The target is the AbiTii domain-containing protein from Stenotrophomonas.

Target sequence: MTDLLDLRGLLDLIVACNDDDAVWKTYGWVWAQEGDAASVGFHPQTRRGDDATDDGDGEPEPPITTSPRLWLYLEAITVASILDVQKQSRPLSGLDDYAQALDYYSQHDTFLDHGEPAPRDREEADRQGLSPGLYAAFDLTLETVEPAQRKAAASLVAEVKALSVGEALAQVRALPLAVARNVDRAASAVLQARFAAIGLALQVTGYRSFPWQERVQAQAG

Starting minibinder sequence: MKYTNEELKELARPKVRELSAEELKELLIEIEESSLTKKQKKRYSRRVRNHLKKVQKGYAKNV

In silico complex, binder last:
Amino acid sequence: MTDLLDLRGLLDLIVACNDDDAVWKTYGWVWAQEGDAASVGFHPQTRRGDDATDDGDGEPEPPITTSPRLWLYLEAITVASILDVQKQSRPLSGLDDYAQALDYYSQHDTFLDHGEPAPRDREEADRQGLSPGLYAAFDLTLETVEPAQRKAAASLVAEVKALSVGEALAQVRALPLAVARNVDRAASAVLQARFAAIGLALQVTGYRSFPWQERVQAQAG
Amino acid sequence: MKYTNEELKELARPKVRELSAEELKELLIEIEESSLTKKQKKRYSRRVRNHLKKVQKGYAKNV
């Protein structure tokens, strides 16, 4: 018997992939019970066989066992696109707002169009710790550098930010320094490891995808 | 303009965000005229069309 996800579970599963390419590679079609997105269960089918990392045909075959009946819903990558559009147009969207966007797309084969978001809504979403895009994002700050570490820090900062060594040294002397803004989870991990390799800890500020998810705690350097 | 199947997949998946609205419209035609399977055409065209709609509605940058 296939365990179904509710809408919250489906959305959390999709954004856990961290980028569109990972969604595309991991999942094919989503199957759903008949009804409104807020009320039904979902089965996001993983890609099969030799095509797990390639685009294969992703044959839309129903799950082997199901009770209740499942219908072909949307491709997982299309669900991600719908969430992205909804979040950009209404940055403070809750679960019911995303359900409305999914239902609209299912009925009209196009995105629900809310127009431009109010500028204060984008500012409020940032203050609440919500990412500007669909996926989690991270800001990385260099808080402290001992004098003996300045040359190594400047060299790495110059490489990361595409600056001259002189420009990077000036920035390292004017801490705290924003090393990166709005980077994805993989890029954040790479940058943290690179700075750790020269003995420097970055302060990480995480931004989550959805308001119902747990806020990302700042890491102590 | 003719592309190999691998070039179409590259343009439609990882590079779709690098294409202008006009290039996206041309890519839809190229996908339909390609030797991709019927299911591949449907899947890649959907991704290209979704991005084109985002660009046209202002939810993505027109390059």

All structures and effects on binding described here are computed predictions, not laboratory measurements.

## Trial 1: R47V/K54D

Our model estimates that R47V/K54D diminishes binding relative to the starting design. On binder helix 4, R47 originally rests against target W24, while K54 touches target S81 and V85 and forms a salt bridge with D84. The variant cannot be placed reliably on the target. An aspartate facing D84 may be repelled, although the shorter valine could also contribute. The starting design stays.

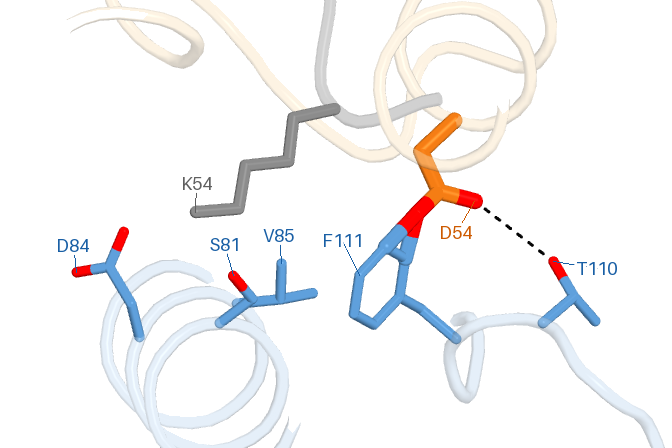
K54D with target S81, D84 and V85, showing the old side chain in gray, the new one in orange and target residues in blue. Dashes in these pictures mark polar contacts in a single prediction; only those that persist from model to model count as bonds in the text.

## Trial 2: R13Y/N50D

For the R13Y/N50D variant, predicted binding strength grows greatly. In a binder loop, R13 pairs with target D21 and touches W24, but sits near the like charge of target K25. Y13 instead lies against target W24, E75 and I77 and hydrogen bonds to E75. On helix 4, D50 keeps the asparagine's hydrogen bond to target Y105 and contact with F111, and adds packing against Y105. Binder R49 also gains a salt bridge and a backbone hydrogen bond with target D109.

Better packing around the target's aromatic rings may explain the gain, but neither mutation is tested alone. Both are carried forward.

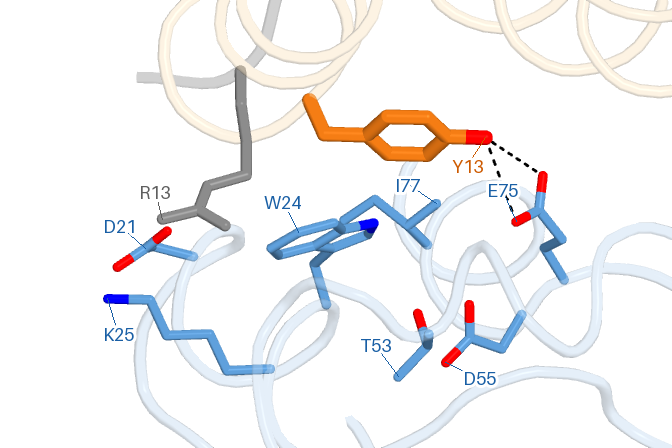
R13Y with target D21, W24, K25, E75 and I77.

## Trial 3: Y13V/Y59H

The Y13V/Y59H form is predicted to grip the target far less tightly than the best design so far. Before the change, binder Y13 covers target W24 and I77. Binder Y59, in the C-terminal loop, lies across target V85, Q88 and S89 and hydrogen bonds to D113. Both replacements offer less nonpolar surface, a plausible cost, but the model finds no dependable binding arrangement to inspect. Neither is kept.

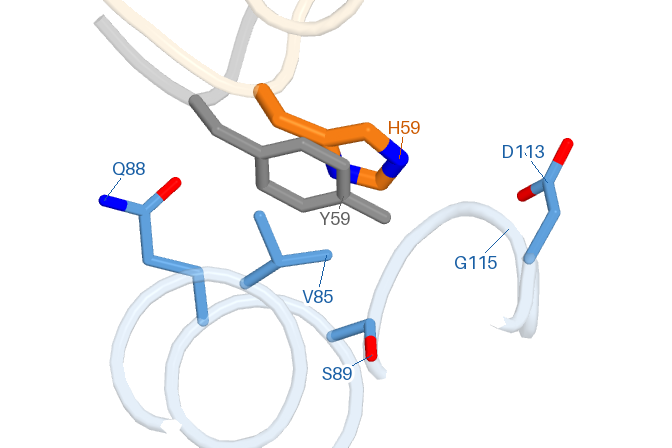
Y59H with target V85, Q88, S89 and D113.

## Trial 4: Y13K/K54A

The model suggests that Y13K/K54A leaves affinity much lower than before. Lysine removes the binder ring that meets target W24 and I77, and alanine cannot reproduce the salt bridge from binder K54 to target D84. Either loss could matter, and the new contacts are too uncertain to describe. The R13Y/N50D design stays.

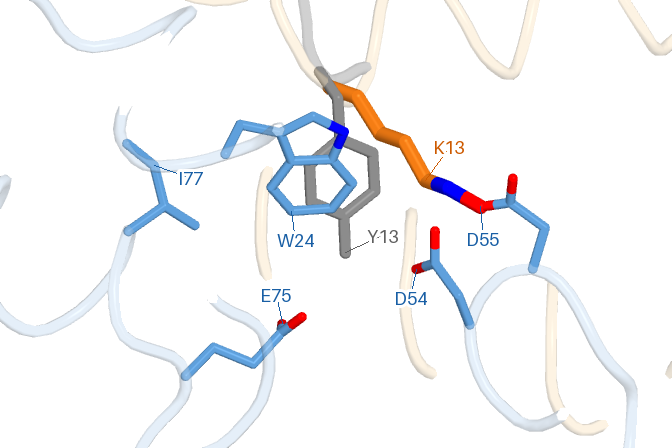
Y13K with target W24, E75 and I77.

## Trial 5: K54T

The K54T variant is expected to bind far more weakly than the best design so far. Binder K54 pairs its charged tip with target D84 and lays its chain against V85 and F111. With threonine, the model no longer settles on a trustworthy complex. This single mutation shows that the position matters, probably because it needs both reach and positive charge. K54 is retained.

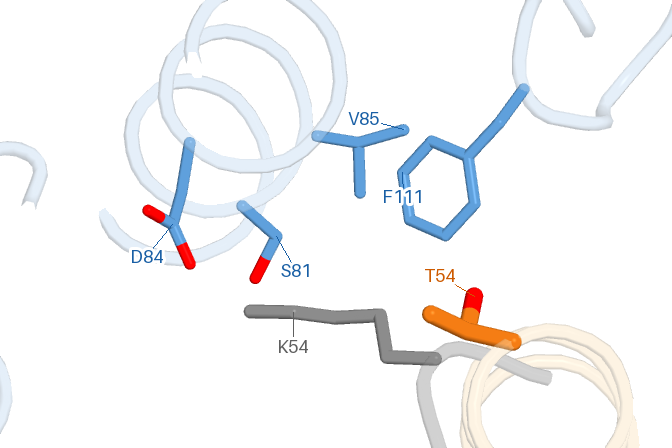
K54T with target S81, D84, V85 and F111.

## Trial 6: Y44R/D50F

The binder is changed by Y44R/D50F, and what follows is a severe impairment of predicted binding. On helix 4, Y44 only grazes target D57, whereas D50 hydrogen bonds to target Y105 and fits against F111. No convincing complex emerges afterward. Phenylalanine is bulky and cannot make that hydrogen bond, so it is the likelier cause, though the pair does not prove it. Both mutations are dropped.

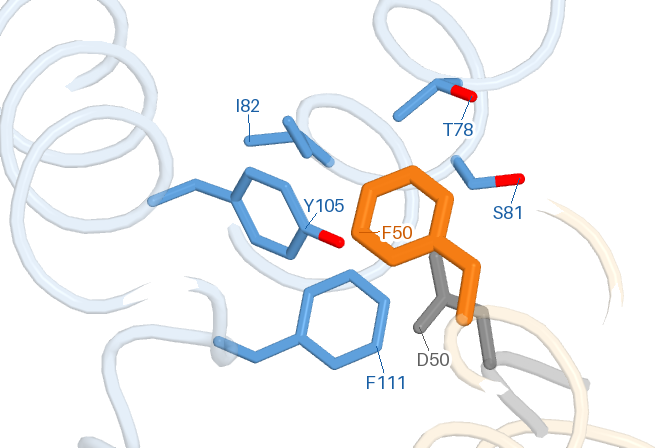
D50F with target T78, S81, Y105 and F111.

## Trial 7: R43N

Our model estimates that R43N sharply diminishes binding. R43, on binder helix 4, touches target W29 and forms a salt bridge with D57 in an acidic target loop. Asparagine keeps only the W29 contact. The lost charge pair may contribute, but one substitution cannot separate that from a drawback of asparagine itself, such as its low preference for helices. The mutation is not kept.

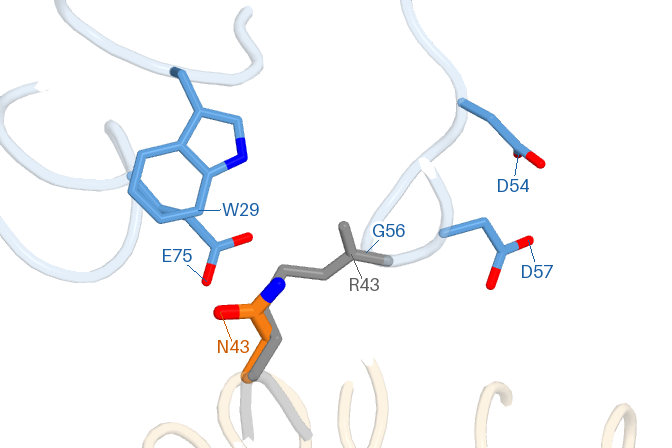
R43N with target W29, D57 and E75.

## Trial 8: Y13F

For the Y13F variant, computed binding strength shrinks. Phenylalanine still meets target W24, but loses the hydrogen bond to E75 and the packing against E75 and I77. Only a hydroxyl is removed, which suggests that this group helps seat the binder's ring across the patch. Y13 stays.

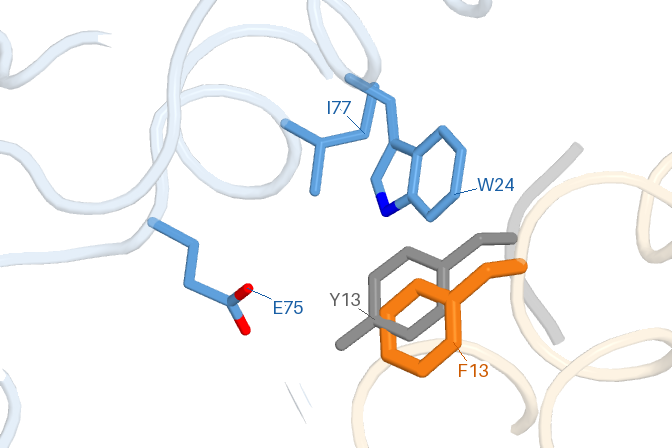
Y13F with target W24, E75 and I77.

## Trial 9: E6K

The E6K form is predicted to grip the target about as tightly as the best design so far. Position 6 lies on binder helix 1 and makes no lasting target contact as either glutamate or lysine. Adding positive charge here seems to offer little, even against an acidic target. E6 stays.

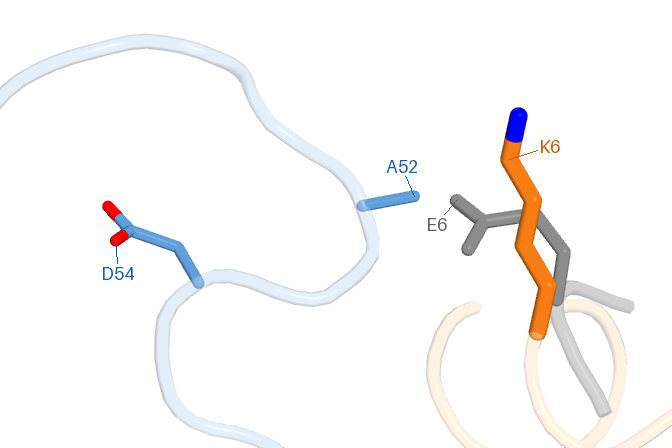
E6K with target A52 and D54.

## Trial 10: Y13M/K53N

The model suggests that Y13M/K53N leaves affinity lower than before. Binder M13 touches target W24 but gives up E75 and I77, much as phenylalanine does. On helix 4, K53 hydrogen bonds to target T110, whereas N53 leans on F111 instead. A new hydrogen bond from binder R46 to target Y105 apparently does not compensate. Either mutation may be responsible, and neither is kept.

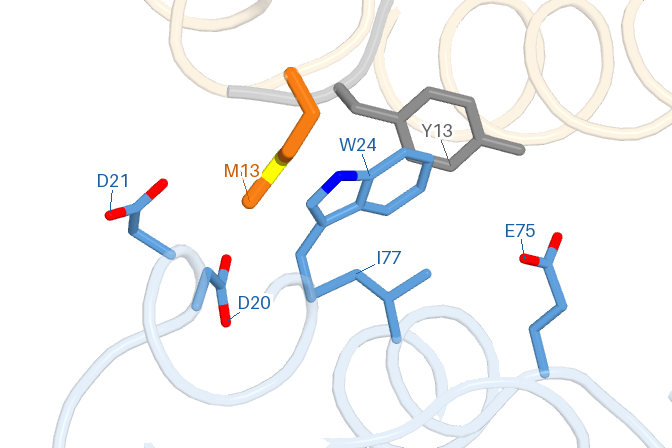
Y13M with target W24, E75 and I77.

## Trial 11: I29K/Y59F

The I29K/Y59F variant is expected to bind on par with the best design so far. Position 29, on binder helix 3, has no persistent target contact either way. Binder F59 preserves the packing against target V85, Q88 and S89 and its own backbone's hydrogen bond to Q88, losing only the hydrogen bond to D113. The ring therefore seems more important here than the hydroxyl. The pair is not carried forward.

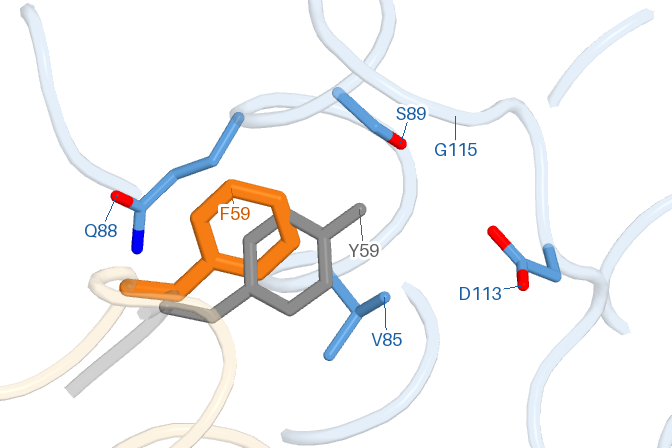
Y59F with target V85, Q88, S89 and D113.

## Trial 12: R17Y/D50Y

Changing the binder by R17Y/D50Y brings a large impairment in modelled binding. R17, on binder helix 2, only brushes target D20, while binder D50 sits against target Y105 and F111. The variant's position on the target is unresolved. As with D50F, an aromatic ring may crowd this site, but in both cases a second mutation clouds the reading. Both changes are discarded.

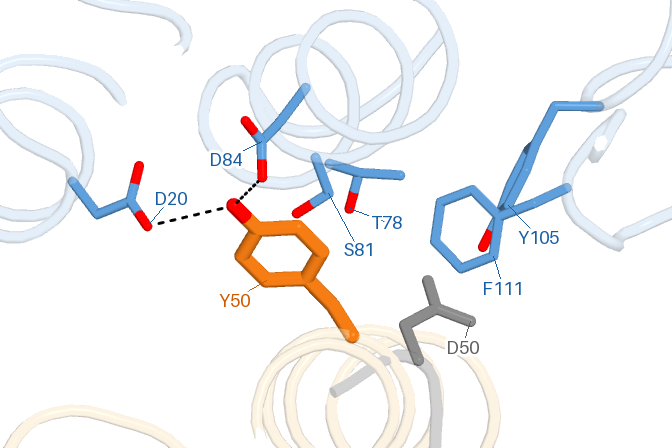
D50Y with target T78, S81, Y105 and F111.

## Trial 13: K54R

Our model estimates that K54R diminishes binding. Arginine keeps the salt bridge to target D84 and the contacts with V85 and F111, and adds a salt bridge to target D20, so the contacts do not explain the loss. It is milder than with threonine, consistent with a long cationic side chain partly standing in for lysine. K54 stays.

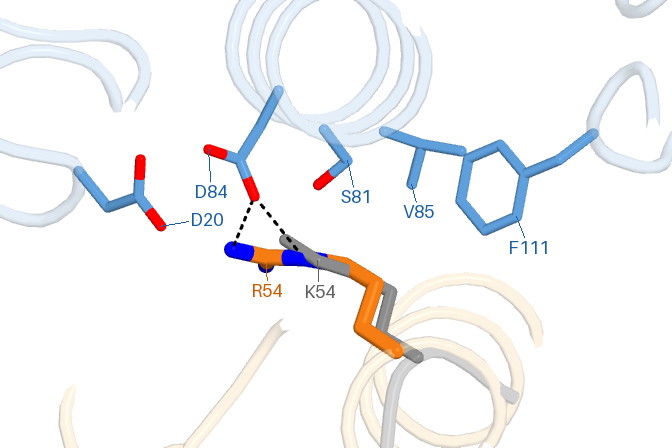
K54R with target D20, D84, V85 and F111.

## Trial 14: R17K

For the R17K variant, predicted binding strength grows. Where the arginine on binder helix 2 hardly reaches target D20, lysine rests against it and forms a salt bridge. The charge is unchanged, so the benefit probably comes from how lysine's compact tip fits beside the carboxylate. R17K joins R13Y/N50D in the best design so far.

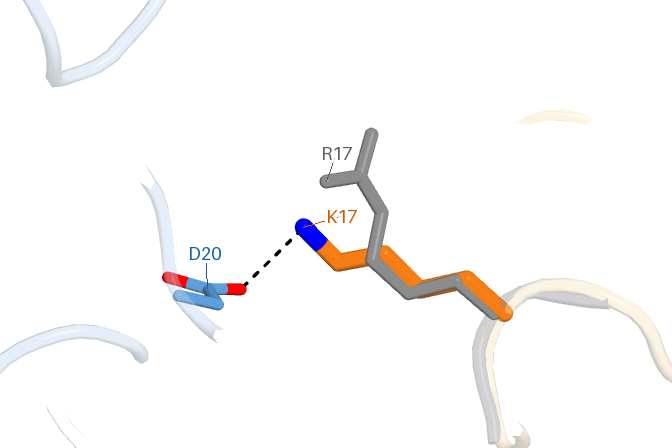
R17K with target D20.

## Trial 15: P14Y

The P14Y form is modelled to hold the target about as tightly as before. P14, on binder helix 2, has only glancing contact with target D21 and W24. Tyrosine packs against W24 and hydrogen bonds to it, but neighboring binder Y13 loses its contact with target I77. The gain and loss may cancel. P14 stays.

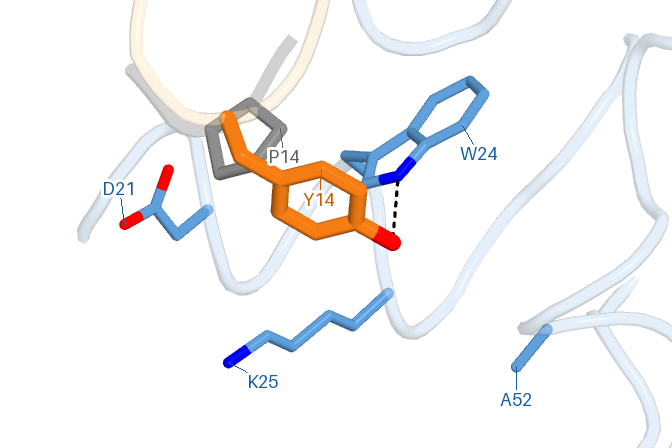
P14Y with target D21, W24 and K25.

## Trial 16: Y44R

The model suggests that Y44R leaves affinity roughly where it was. In the current design, binder Y44 hydrogen bonds to target D54, whereas arginine finds no stable partner. Binder A12, Y13 and P14 gain contacts with target W24, D20 and D21, respectively, while binder K17 loses its salt bridge to D20. This tolerance points toward D50F as the main problem in trial 6, although the background now differs. Y44 stays.

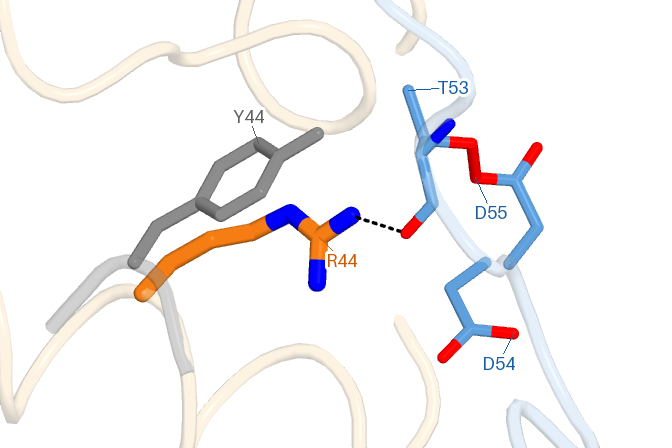
Y44R with target T53, D54 and D55.

## Trial 17: R43T/K57R

The R43T/K57R variant is expected to bind more strongly than the best design so far. Both positions lie on binder helix 4. R43 here touches target W29 and pairs with D55, while threonine only skims W29 and E75. R57 keeps the lysine's salt bridge to target D113. Elsewhere, binder K9 and Y44 gain packing against target D57.

A smaller residue at 43 may let the acidic target loop settle differently, but asparagine is also small and fares badly, so size alone is no explanation. Neither mutation can be credited separately, and both are carried forward.

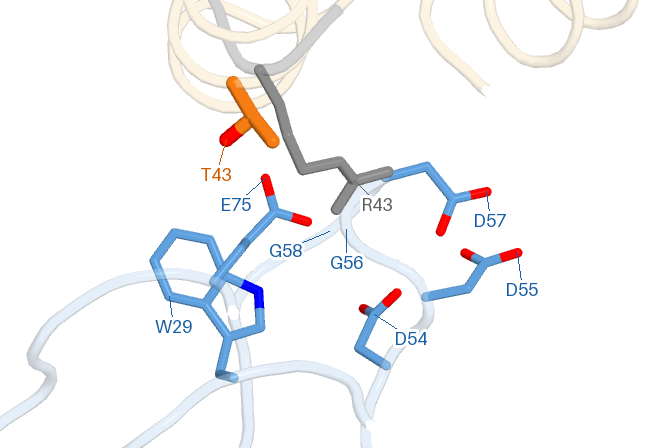
R43T with target W29, D55, D57 and E75.

## Trial 18: Y13R/R46K

The binder is changed by Y13R/R46K, and predicted binding is heavily impaired. Binder R13 still touches target W24 and I77, and K46, on helix 4, keeps the arginine's contact with target Y105 and salt bridge to D109. These direct contacts do not account for the drop. Nearby, however, binder K17 switches from target D20 to D21, and binder R49 loses a hydrogen bond to target Y105. Such indirect shifts may contribute, and could stem from either mutation. Neither is kept.

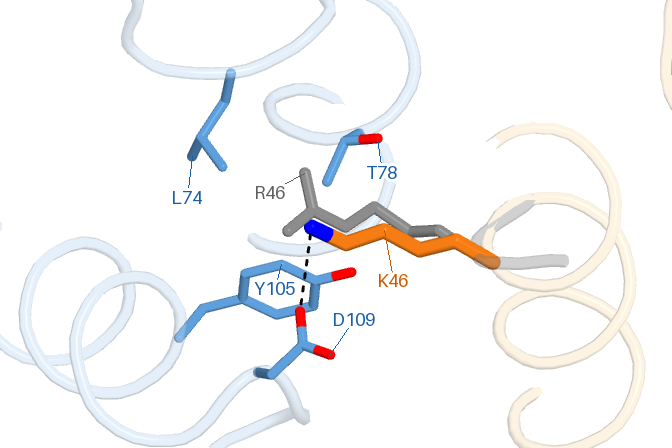
R46K with target L74, T78, Y105 and D109.

## The best design and what the target wants

The best design overall is R13Y/R17K/R43T/N50D/K57R, from trial 17. It is predicted to bind far better than the start, and its interface is modelled with confidence.

Final sequence: MKYTNEELKELAYPKVKELSAEELKELLIEIEESSLTKKQKKTYSRRVRDHLKKVQRGYAKNV

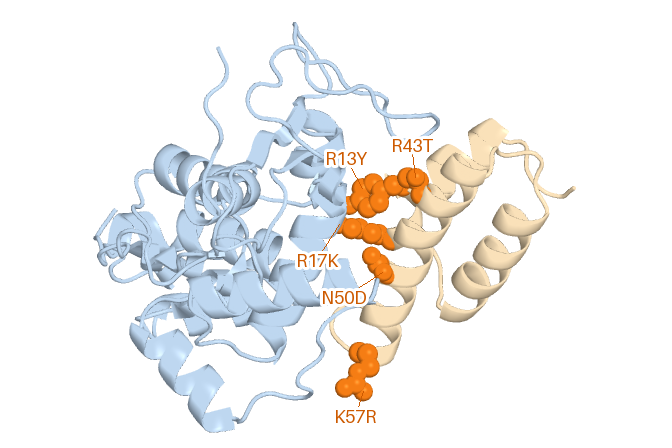
The final complex, with the target in pale blue, the binder in pale orange and side chains that differ from the start as orange spheres.

The predictions favor a binder whose helix 4 presents long, positive side chains to the target's acidic residues: R46 and R49 to target D109, R47 to E75, K54 to D84 and R57 to D113. The evidence is clearest at binder position 54, where lysine outperforms arginine and far outperforms threonine. Amid these charges, position 50 appears to need a small polar residue, with aspartate in the best design hydrogen bonding to target Y105 beside F111. Threonine at binder position 43 is favored in combination with R57.

Outside that helix, the predictions favor tyrosine at binder position 13 against target W24 and I77, lysine at 17 against target D20, and a tyrosine or phenylalanine ring at 59 over target V85, Q88 and S89. The changes tried at binder positions 6, 14, 29 and 44 offer no predicted benefit.

The predictions argue against short or acidic residues at binder position 54, asparagine at 43, replacing Y13 and, on the evidence of paired mutations, large aromatics at 50. They also argue against treating lysine and arginine as interchangeable, or assuming that an added salt bridge makes a better design.